# Substitutions in an antibody Fv designed against phosphoribosyl-AMP cyclohydrolase

The target is phosphoribosyl-AMP cyclohydrolase from Syntrophotalea carbinolica.

Target sequence: MIQIDFEKMGGLVPAIIQDYQTNEVLMVAFIDEKALKLTLETGKTWLFSRSRNKHWMKGEQSGNTQEVQEVYTDCDADALVIKVKQNGGAACHTGNRSCFYVRWEDGAWVEHSEPLFDPDEVYKK

Starting heavy and light chains, each numbered sequentially: VH: EVQLVESGGGLVQPGGSLRLSCAASGFSVYDYSIHWVRQAPGKGLEWVAYIFTEVSEIYYADSVKGRFTISADTSKNTAYLQMNSLRAEDTAVYYCARIDSDVPGLPNTLAYWGQGTLVTVSS VL: DIQMTQSPSSLSASVGDRVTITCRASQSISSFFAWYQQKPGKAPKLLIYSASSLQSGVPSRFSGSRSGTDFTLTISSLQPEDFATYYCQQPLSGPILTFGQGTKVEIK

The two are predicted to dock like this:
Amino acid sequence: MIQIDFEKMGGLVPAIIQDYQTNEVLMVAFIDEKALKLTLETGKTWLFSRSRNKHWMKGEQSGNTQEVQEVYTDCDADALVIKVKQNGGAACHTGNRSCFYVRWEDGAWVEHSEPLFDPDEVYKK
Amino acid sequence: EVQLVESGGGLVQPGGSLRLSCAASGFSVYDYSIHWVRQAPGKGLEWVAYIFTEVSEIYYADSVKGRFTISADTSKNTAYLQMNSLRAEDTAVYYCARIDSDVPGLPNTLAYWGQGTLVTVSS
Amino acid sequence: DIQMTQSPSSLSASVGDRVTITCRASQSISSFFAWYQQKPGKAPKLLIYSASSLQSGVPSRFSGSRSGTDFTLTISSLQPEDFATYYCQQPLSGPILTFGQGTKVEIK
Repeated sequence: MIQIDFEKMGGLVPAIIQDYQTNEVLMVAFIDEKALKLTLETGKTWLFSRSRNKHWMKGEQSGNTQEVQEVYTDCDADALVIKVKQNGGAACHTGNRSCFYVRWEDGAWVEHSEPLFDPDEVYKK
Repeated sequence: EVQLVESGGGLVQPGGSLRLSCAASGFSVYDYSIHWVRQAPGKGLEWVAYIFTEVSEIYYADSVKGRFTISADTSKNTAYLQMNSLRAEDTAVYYCARIDSDVPGLPNTLAYWGQGTLVTVSS
Repeated sequence: DIQMTQSPSSLSASVGDRVTITCRASQSISSFFAWYQQKPGKAPKLLIYSASSLQSGVPSRFSGSRSGTDFTLTISSLQPEDFATYYCQQPLSGPILTFGQGTKVEIK
């Protein structure tokens, strides 16, 4: 049985979160072994915040939770792809569908999409 | 060794109540979720309820919402299904079950089952 | 809602026959499909997880496969102990699960 190699990167592995239907990359996060267990147990993505030393469910405040549909690892078992059904439409705290909404165009970084909700109204600062 | 043992089934009249217990051993009901699945006589499996105490998460099937309450007592390592306002269609064998989230490849899959307890709702 | 439809609802077969049971989901679905075997008077037993992986202790005559929204359980050479009812199952939402209605396999 394949074991995920959390030791290689100090207890974390990168996880690429994709839309399960379109394969759009929604975000990249780093998760520890506990976050993976919580993700598999609940069927929703859980992350680890090093700055807060805390596990949290993605979208727990906004309702933009992510329903796990498929989980992949790579040949070295040191990274994950998690395909999700994205509730609420937005994966990013900025309100955008994807966190990858800034594109290099003509010598500048340009916002390529618009928020689906006002993040100042959803997240208290 | 993971084990689940249900108890508390019996005969009850329509409108009555019963509390089922799911005694767990080999793991903690705090950091593993418990599912209830039922099977009416001669019928298929129906998912009923879920509790994951560590993250305070509970879900119910639409057919039992408002009538059934799932809970857990971590000091006794036991989950409970409180069934109120029982109806004839609630007659079933009730199983508690657990997924195996410690083994990659078994998520959302009920790897461990109890033996079941029979609830009969009849006049 | 995702509906799981098993076919056939029952079948009779002889020892040594190849048996195929199909489960169809009404829409695109997760990879976390399972097949369970249930013998009379017993709790269900996990047989196949992740659509095609055999649970520990399950004989190699059992196999599972997926094509789109169709999932197939195959018993390559039916044995007398395979008399049972078989259920498919997948996640509906988060930890919420849904089961097919079952397929009863009877030995002639």

All structures and binding outcomes here are computed predictions, and none has been tested by experiment.

## CDR-H1 and CDR-L1

The first mutant, heavy Y32→A, appears on a first look to hurt predicted binding. In the parent sequence, this CDR-H1 tyrosine lies against K37 on a target helix, whereas alanine only grazes target E41. An aromatic ring can cover the long hydrocarbon stem of a lysine, and a methyl group probably cannot reach far enough to do so. The tyrosine stays.

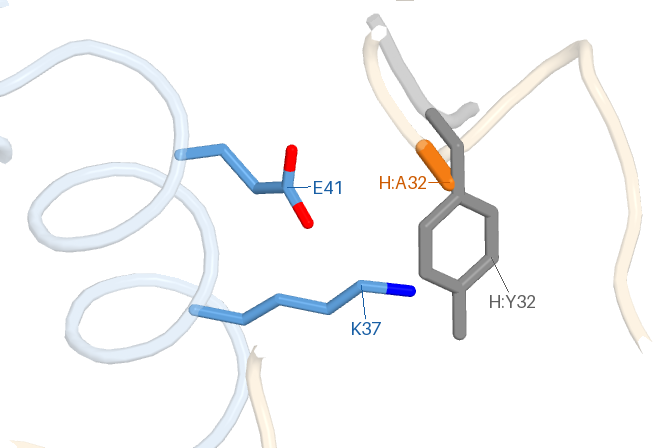
Heavy Y32→A near target K37 and E41, with the old side chain in gray, the new one in orange and target residues in blue. Dashes in these pictures mark polar contacts in a single prediction; only those that persist from model to model count as bonds in the text.

Light S30→T amounts to a neutral change in predicted binding. The CDR-L1 serine rests against target Q69 and hydrogen-bonds to it through its own backbone. Threonine keeps the packing and hydrogen-bonds to the backbone of Q69. Either small hydroxyl side chain seems to suit this spot beside a target strand, and the parent sequence is unchanged.

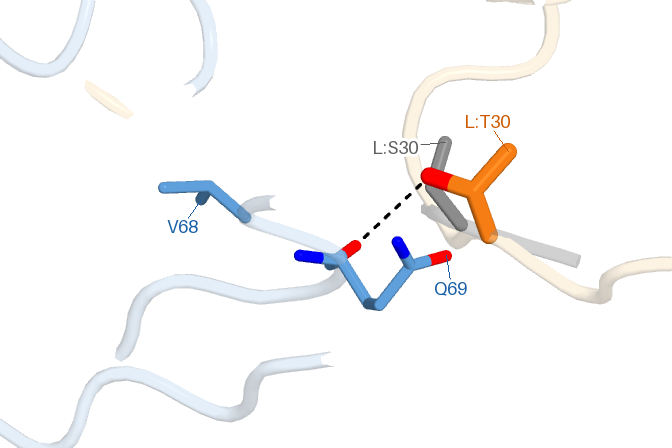
Light S30→T beside target V68 and Q69.

Should heavy Y32→D/light F32→L be adopted, the target is expected to be held more weakly. The mutant gives up the heavy-chain ring on target K37 and the light-chain ring that lies across target V68, Q69 and E70. No reliable bound arrangement emerges, so the new contacts are unknown. The loss resembles that of heavy Y32→A, but this pair alone cannot show which substitution is responsible, and neither is kept.

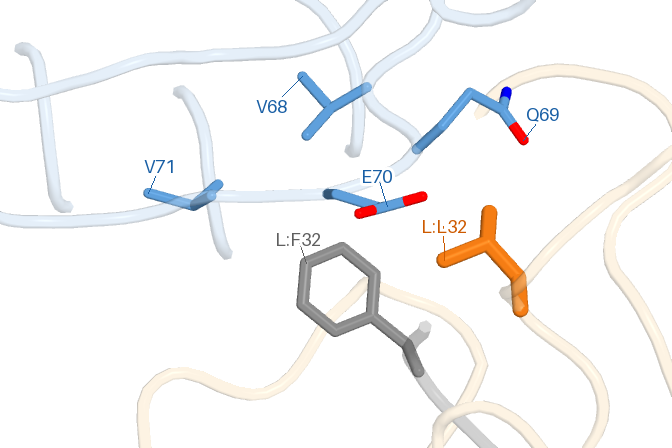
Light F32→L with target V68, Q69, E70 and V71.

## The heavy-chain loops and light-chain contacts around them

Predicted binding deteriorates sharply after heavy V55→F/light S30→D. In the parent sequence, the CDR-H2 valine sits against target W46 and the light-chain serine contacts target Q69. The mutant cannot be placed on the target with confidence. Phenylalanine may be too large for the valine's space, or aspartate may be unwelcome near the acidic target residues E67 and E70. The two possibilities cannot be separated, and both substitutions are dropped.

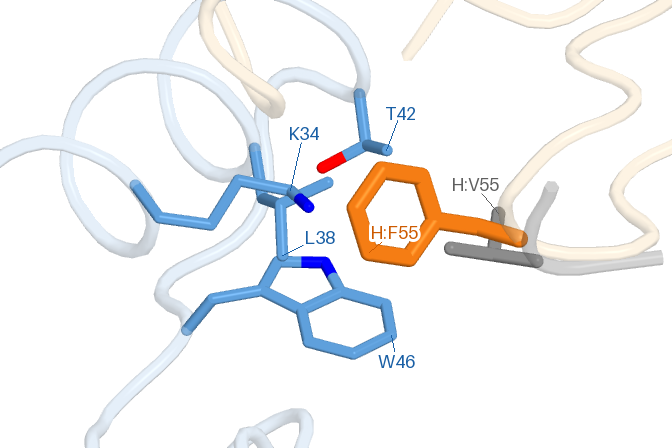
Heavy V55→F, laid onto the earlier design's pose, with target K34, L38, T42 and W46.

For heavy D102→S, predicted affinity goes up. The CDR-H3 aspartate only brushes target K37, and serine makes no lasting contact with the target, so the contacts do not explain the gain. One possibility is that removing a charge without a firm partner lowers the cost of shedding water on binding. This mutant becomes the parent sequence.

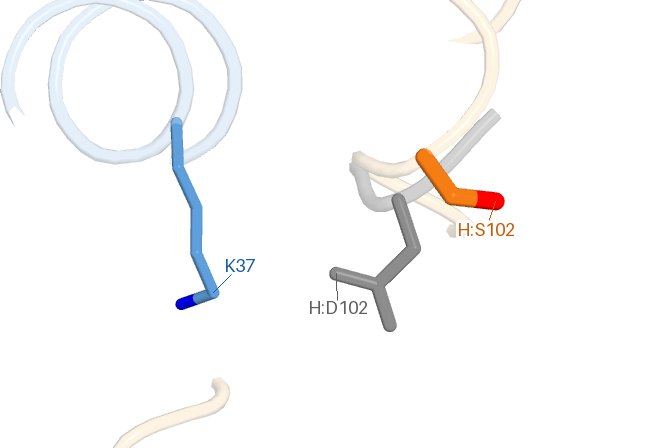
Heavy D102→S near target K37.

Light G94→K is judged worse for predicted binding. The CDR-L3 glycine hydrogen-bonds through its backbone to target E67. Lysine might seem a natural partner for that glutamate, yet it forms no stable contact and the backbone bond disappears. Glycine can adopt backbone angles that are costly for other residues, so the loop may have depended on it to approach E67. The glycine is retained.

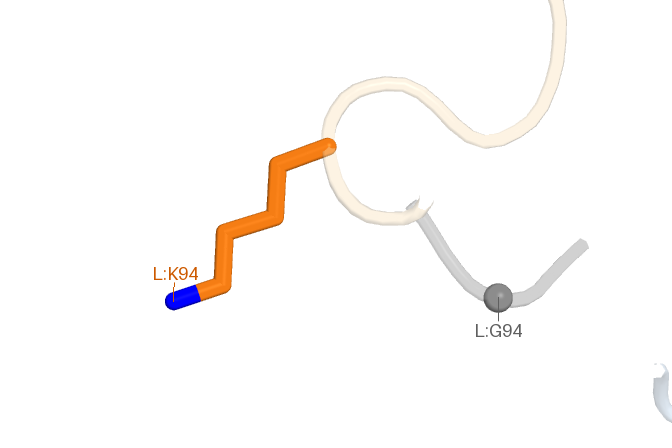
Light G94→K, with the old binder laid onto the new pose and no target residue close enough to be drawn.

On inspection, light S31→Y seems to leave predicted binding about where it was. Serine and tyrosine both make a backbone-to-backbone hydrogen bond with target Q69, a contact that needs no particular side chain. The tyrosine also leans on target E70, and heavy P104 settles against target L40. These additions bring no clear benefit, and the substitution is not carried forward.

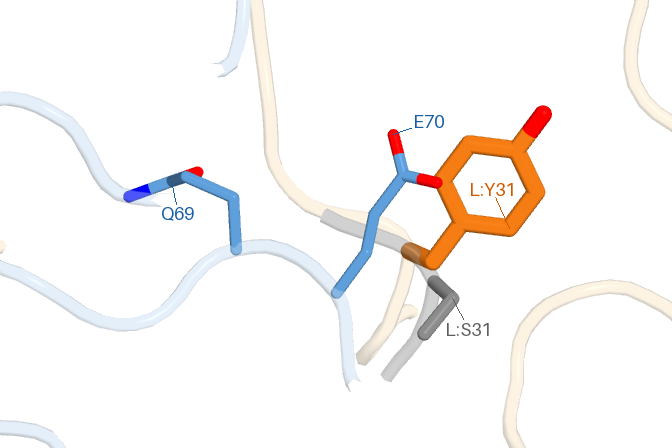
Light S31→Y beside target Q69 and E70.

Heavy Y32→Q comes out as a predicted setback. Where tyrosine packed against target K37, glutamine makes only glancing contact with K37 and E41. The salt bridge between heavy E57 and target K44 is also lost. Glutamine is longer than alanine but is flexible and lacks a flat face, which suggests that the ring's shape matters as well as its reach. Tyrosine again stays.

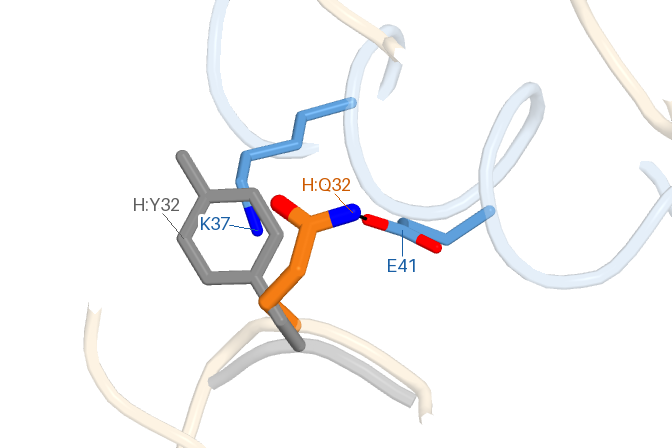
Heavy Y32→Q near target K37 and E41.

With heavy E57→Q/heavy I99→D, the model expects a far weaker hold on the target. Originally, E57 in CDR-H2 forms a salt bridge with target K44, and I99 in CDR-H3 packs against target E41. The mutant has no dependable bound structure. Glutamine removes the charge that pairs with the lysine, while aspartate would put a negative charge beside a glutamate. Either could be damaging, and the pair is discarded.

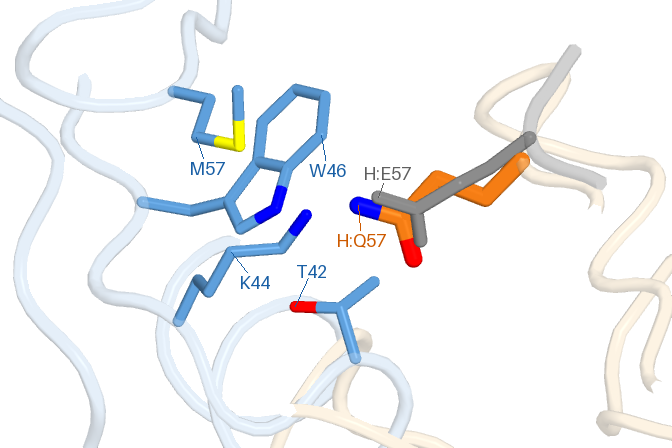
Heavy E57→Q, laid onto the earlier design's pose, with target T42, K44, W46 and M57.

Modelled binding remains comparable after light S31→N/light F32→L. Asparagine trades the serine's backbone bond with target Q69 for packing against E70. Leucine touches target Q69, whereas phenylalanine in this parent sequence touches V68. CDR-L1 seems able to rearrange its contacts along the strand at little cost. This also hints that heavy Y32→D caused the earlier loss in which light F32→L took part, although the backgrounds differ. Neither substitution is adopted.

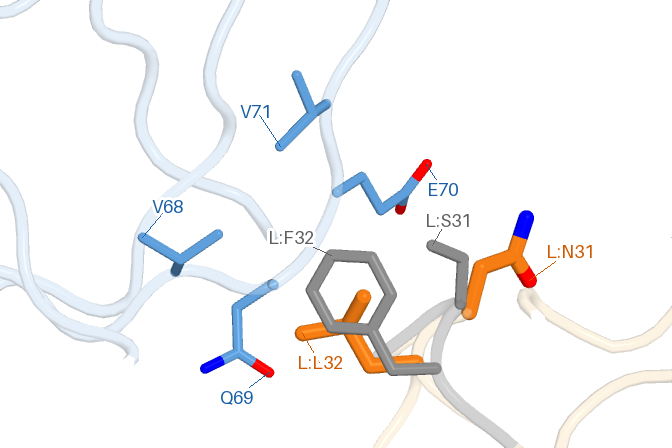
Light S31→N/light F32→L along target V68, Q69, E70 and V71.

For heavy E57→A, predicted affinity falls steeply. Alanine cannot make the glutamate's salt bridge to target K44, and the mutant finds no convincing position on the target. Because this substitution is made alone, it shows that the prediction depends strongly on E57, most plausibly through that charge pair. Loss of the same charge could account for the result with heavy E57→Q/heavy I99→D, though it does not clear the aspartate. E57 is retained.

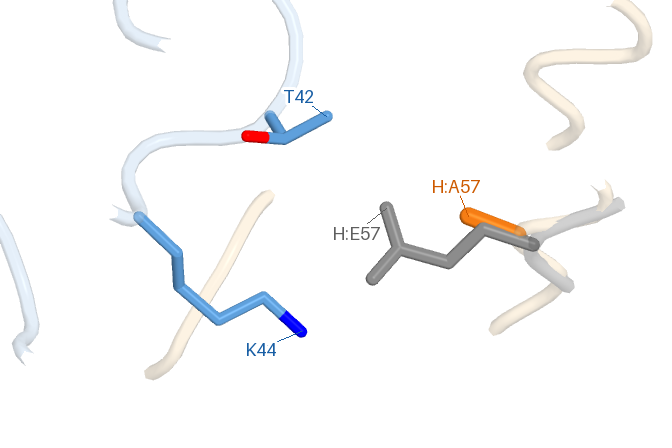
Heavy E57→A, laid onto the earlier design's pose, with target T42 and K44.

## CDR-H3, CDR-L1 and the surface around target L40 and E41

Heavy P104→I/light I29→S is rated better for predicted binding. The CDR-H3 proline only skims target L40, but isoleucine reaches a hydrophobic patch formed by target I4, L36 and V71. In CDR-L1, the isoleucine that scarcely met target Q69 gives way to a serine resting against target Y20. Burying a branched hydrocarbon among similar side chains is an attractive explanation, but neither substitution is tested alone. Both enter the parent sequence.

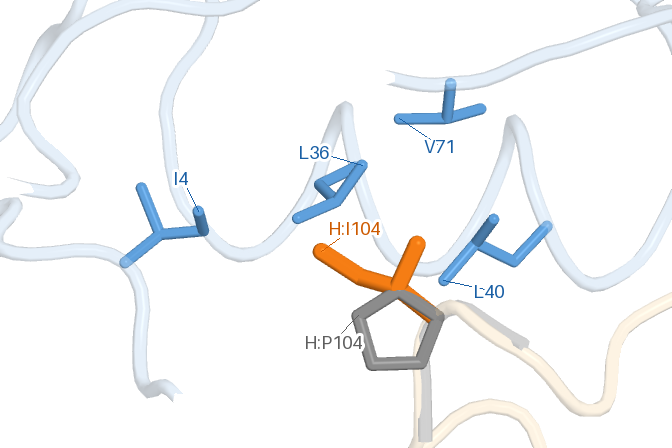
Heavy P104→I with target I4, L36, L40 and V71.

Heavy S33→P appears to hurt predicted binding severely. This CDR-H1 serine packs against target E41 and hydrogen-bonds to it through both its backbone and its side chain. No trustworthy complex is obtained with proline. Proline has neither a backbone NH nor a hydroxyl to offer a carboxylate, and its ring may also distort the loop. The serine stays.

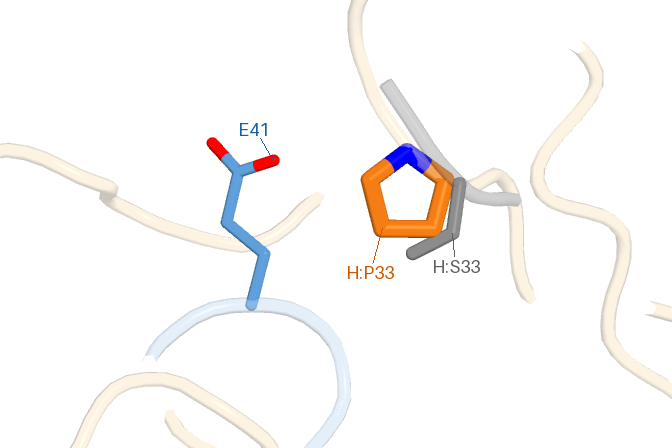
Heavy S33→P beside target E41.

Heavy S33→D represents a large predicted setback. Aspartate preserves the backbone hydrogen bond and the packing with target E41, but replaces the serine's hydroxyl bond with a nearby like charge. Heavy Y50 gains a hydrogen bond to the E41 backbone. Meanwhile, heavy E57 loses target K44, heavy I104 loses L36 and light P95 loses T42. Repulsion at E41 probably shifts the wider interface, so the backbone bond alone seems insufficient. Serine is kept.

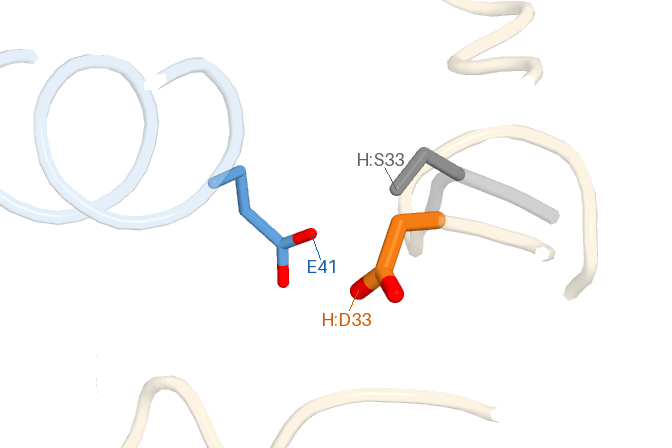
Heavy S33→D beside target E41.

Adopting heavy P107→I is predicted to tighten the hold on the target. Proline at this CDR-H3 position contacts target L40, and isoleucine spans both L40 and V68. Heavy S101 and I104 now also pack against L40, and heavy Y50 hydrogen-bonds to the backbone of target E41. In exchange, heavy S33 stops packing against E41, though its hydrogen bonds persist, and light F32 leaves V68. The gain likely comes from CDR-H3 covering the hydrophobic surface around L40 more completely. This mutant becomes the parent sequence.

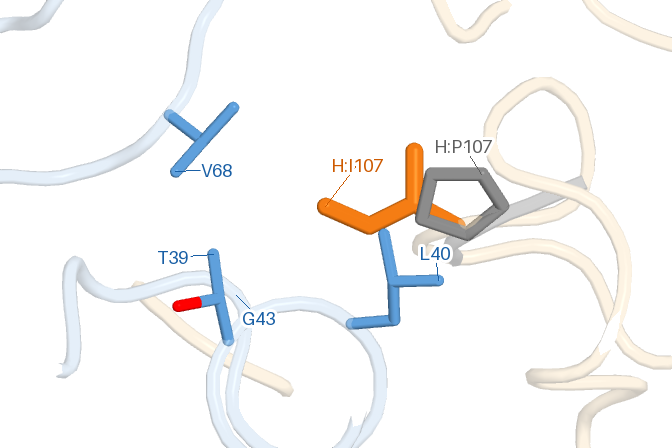
Heavy P107→I with target T39, L40, G43 and V68.

Predicted binding deteriorates after light F32→Y/light P95→V. Phenylalanine now lies along target Q69, E70 and V71. Tyrosine keeps the packing on Q69 and E70 but meets V71 through a hydrogen bond to its backbone. In CDR-L3, valine touches target T42 just as proline did. Light S30 and S31, however, lose hydrogen bonds to the Q69 backbone. The added hydroxyl may displace CDR-L1, or removing proline may loosen CDR-L3. The cause is unresolved, and neither substitution is kept.

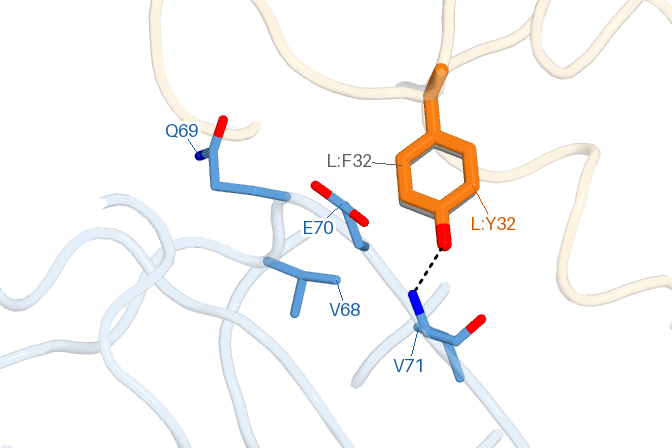
Light F32→Y along target V68, Q69, E70 and V71.

For heavy I99→W, predicted affinity drops sharply. Tryptophan packs against target E41, as isoleucine did, and adds a hydrogen bond to the backbone of target L40. Heavy S33 regains its packing on E41, while heavy Y50 loses its bond to that residue's backbone. These exchanges do not readily explain so large a loss, although the bulky ring may strain a closely fitted site. Isoleucine stays.

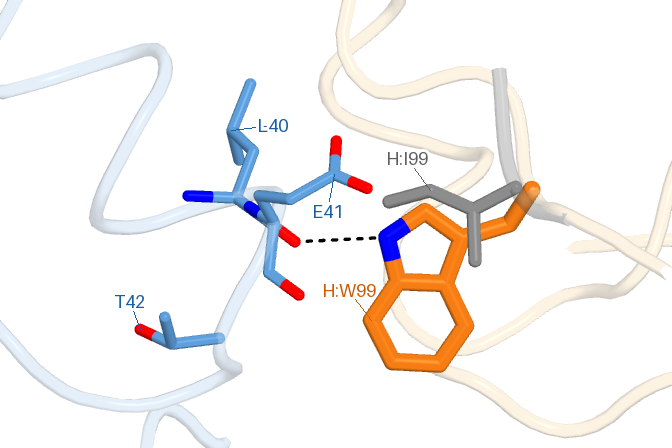
Heavy I99→W with target L40, E41 and T42.

## The resulting interface

The best design carries heavy D102→S/heavy P104→I/heavy P107→I/light I29→S. It is predicted to bind far better than the starting design, and its interface is modelled with confidence.

Final heavy and light chains: VH: EVQLVESGGGLVQPGGSLRLSCAASGFSVYDYSIHWVRQAPGKGLEWVAYIFTEVSEIYYADSVKGRFTISADTSKNTAYLQMNSLRAEDTAVYYCARIDSSVIGLINTLAYWGQGTLVTVSS VL: DIQMTQSPSSLSASVGDRVTITCRASQSSSSFFAWYQQKPGKAPKLLIYSASSLQSGVPSRFSGSRSGTDFTLTISSLQPEDFATYYCQQPLSGPILTFGQGTKVEIK

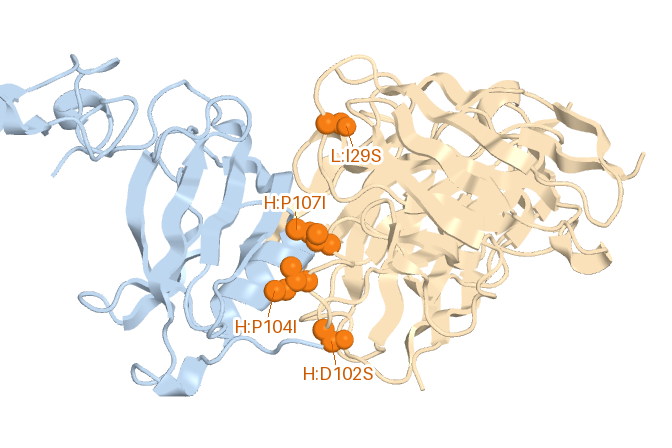
The whole final complex, with the target in pale blue, the binder in pale orange and side chains that differ from the start as orange spheres.

## What the target asks of a binder

The predictions favor a heavy chain fitted closely to the target helix spanning K34 to T42 and the loop that follows. Target E41 is best met by a small, neutral hydrogen-bond donor at heavy S33, supported by heavy Y50, S101 and the moderately sized I99. Target K44 calls for the negative charge of heavy E57, and K37 for the ring of heavy Y32. Heavy F52 against target L38, E41 and T42, heavy E54 paired with K34, and heavy V55 against W46 also persist, though none is tested alone.

The neighboring hydrophobic surface of target I4, L36, L40, V68 and V71 favors branched nonpolar side chains in CDR-H3. Isoleucine at heavy 107 has direct support, while isoleucine at heavy 104 shares its evidence with light S29. At heavy 102, neutral serine is preferred to aspartate. The light chain has more freedom along target Q69 and E70, tolerating threonine at 30, tyrosine at 31, or asparagine at 31 with leucine at 32.

The predictions disfavor proline or aspartate at heavy 33, tryptophan at heavy 99, lysine in place of light G94, and removal of either the heavy E57 charge or the heavy Y32 ring. An added contact is not enough by itself: the favored designs cover more hydrophobic surface while preserving the polar contacts to target E41 and K44.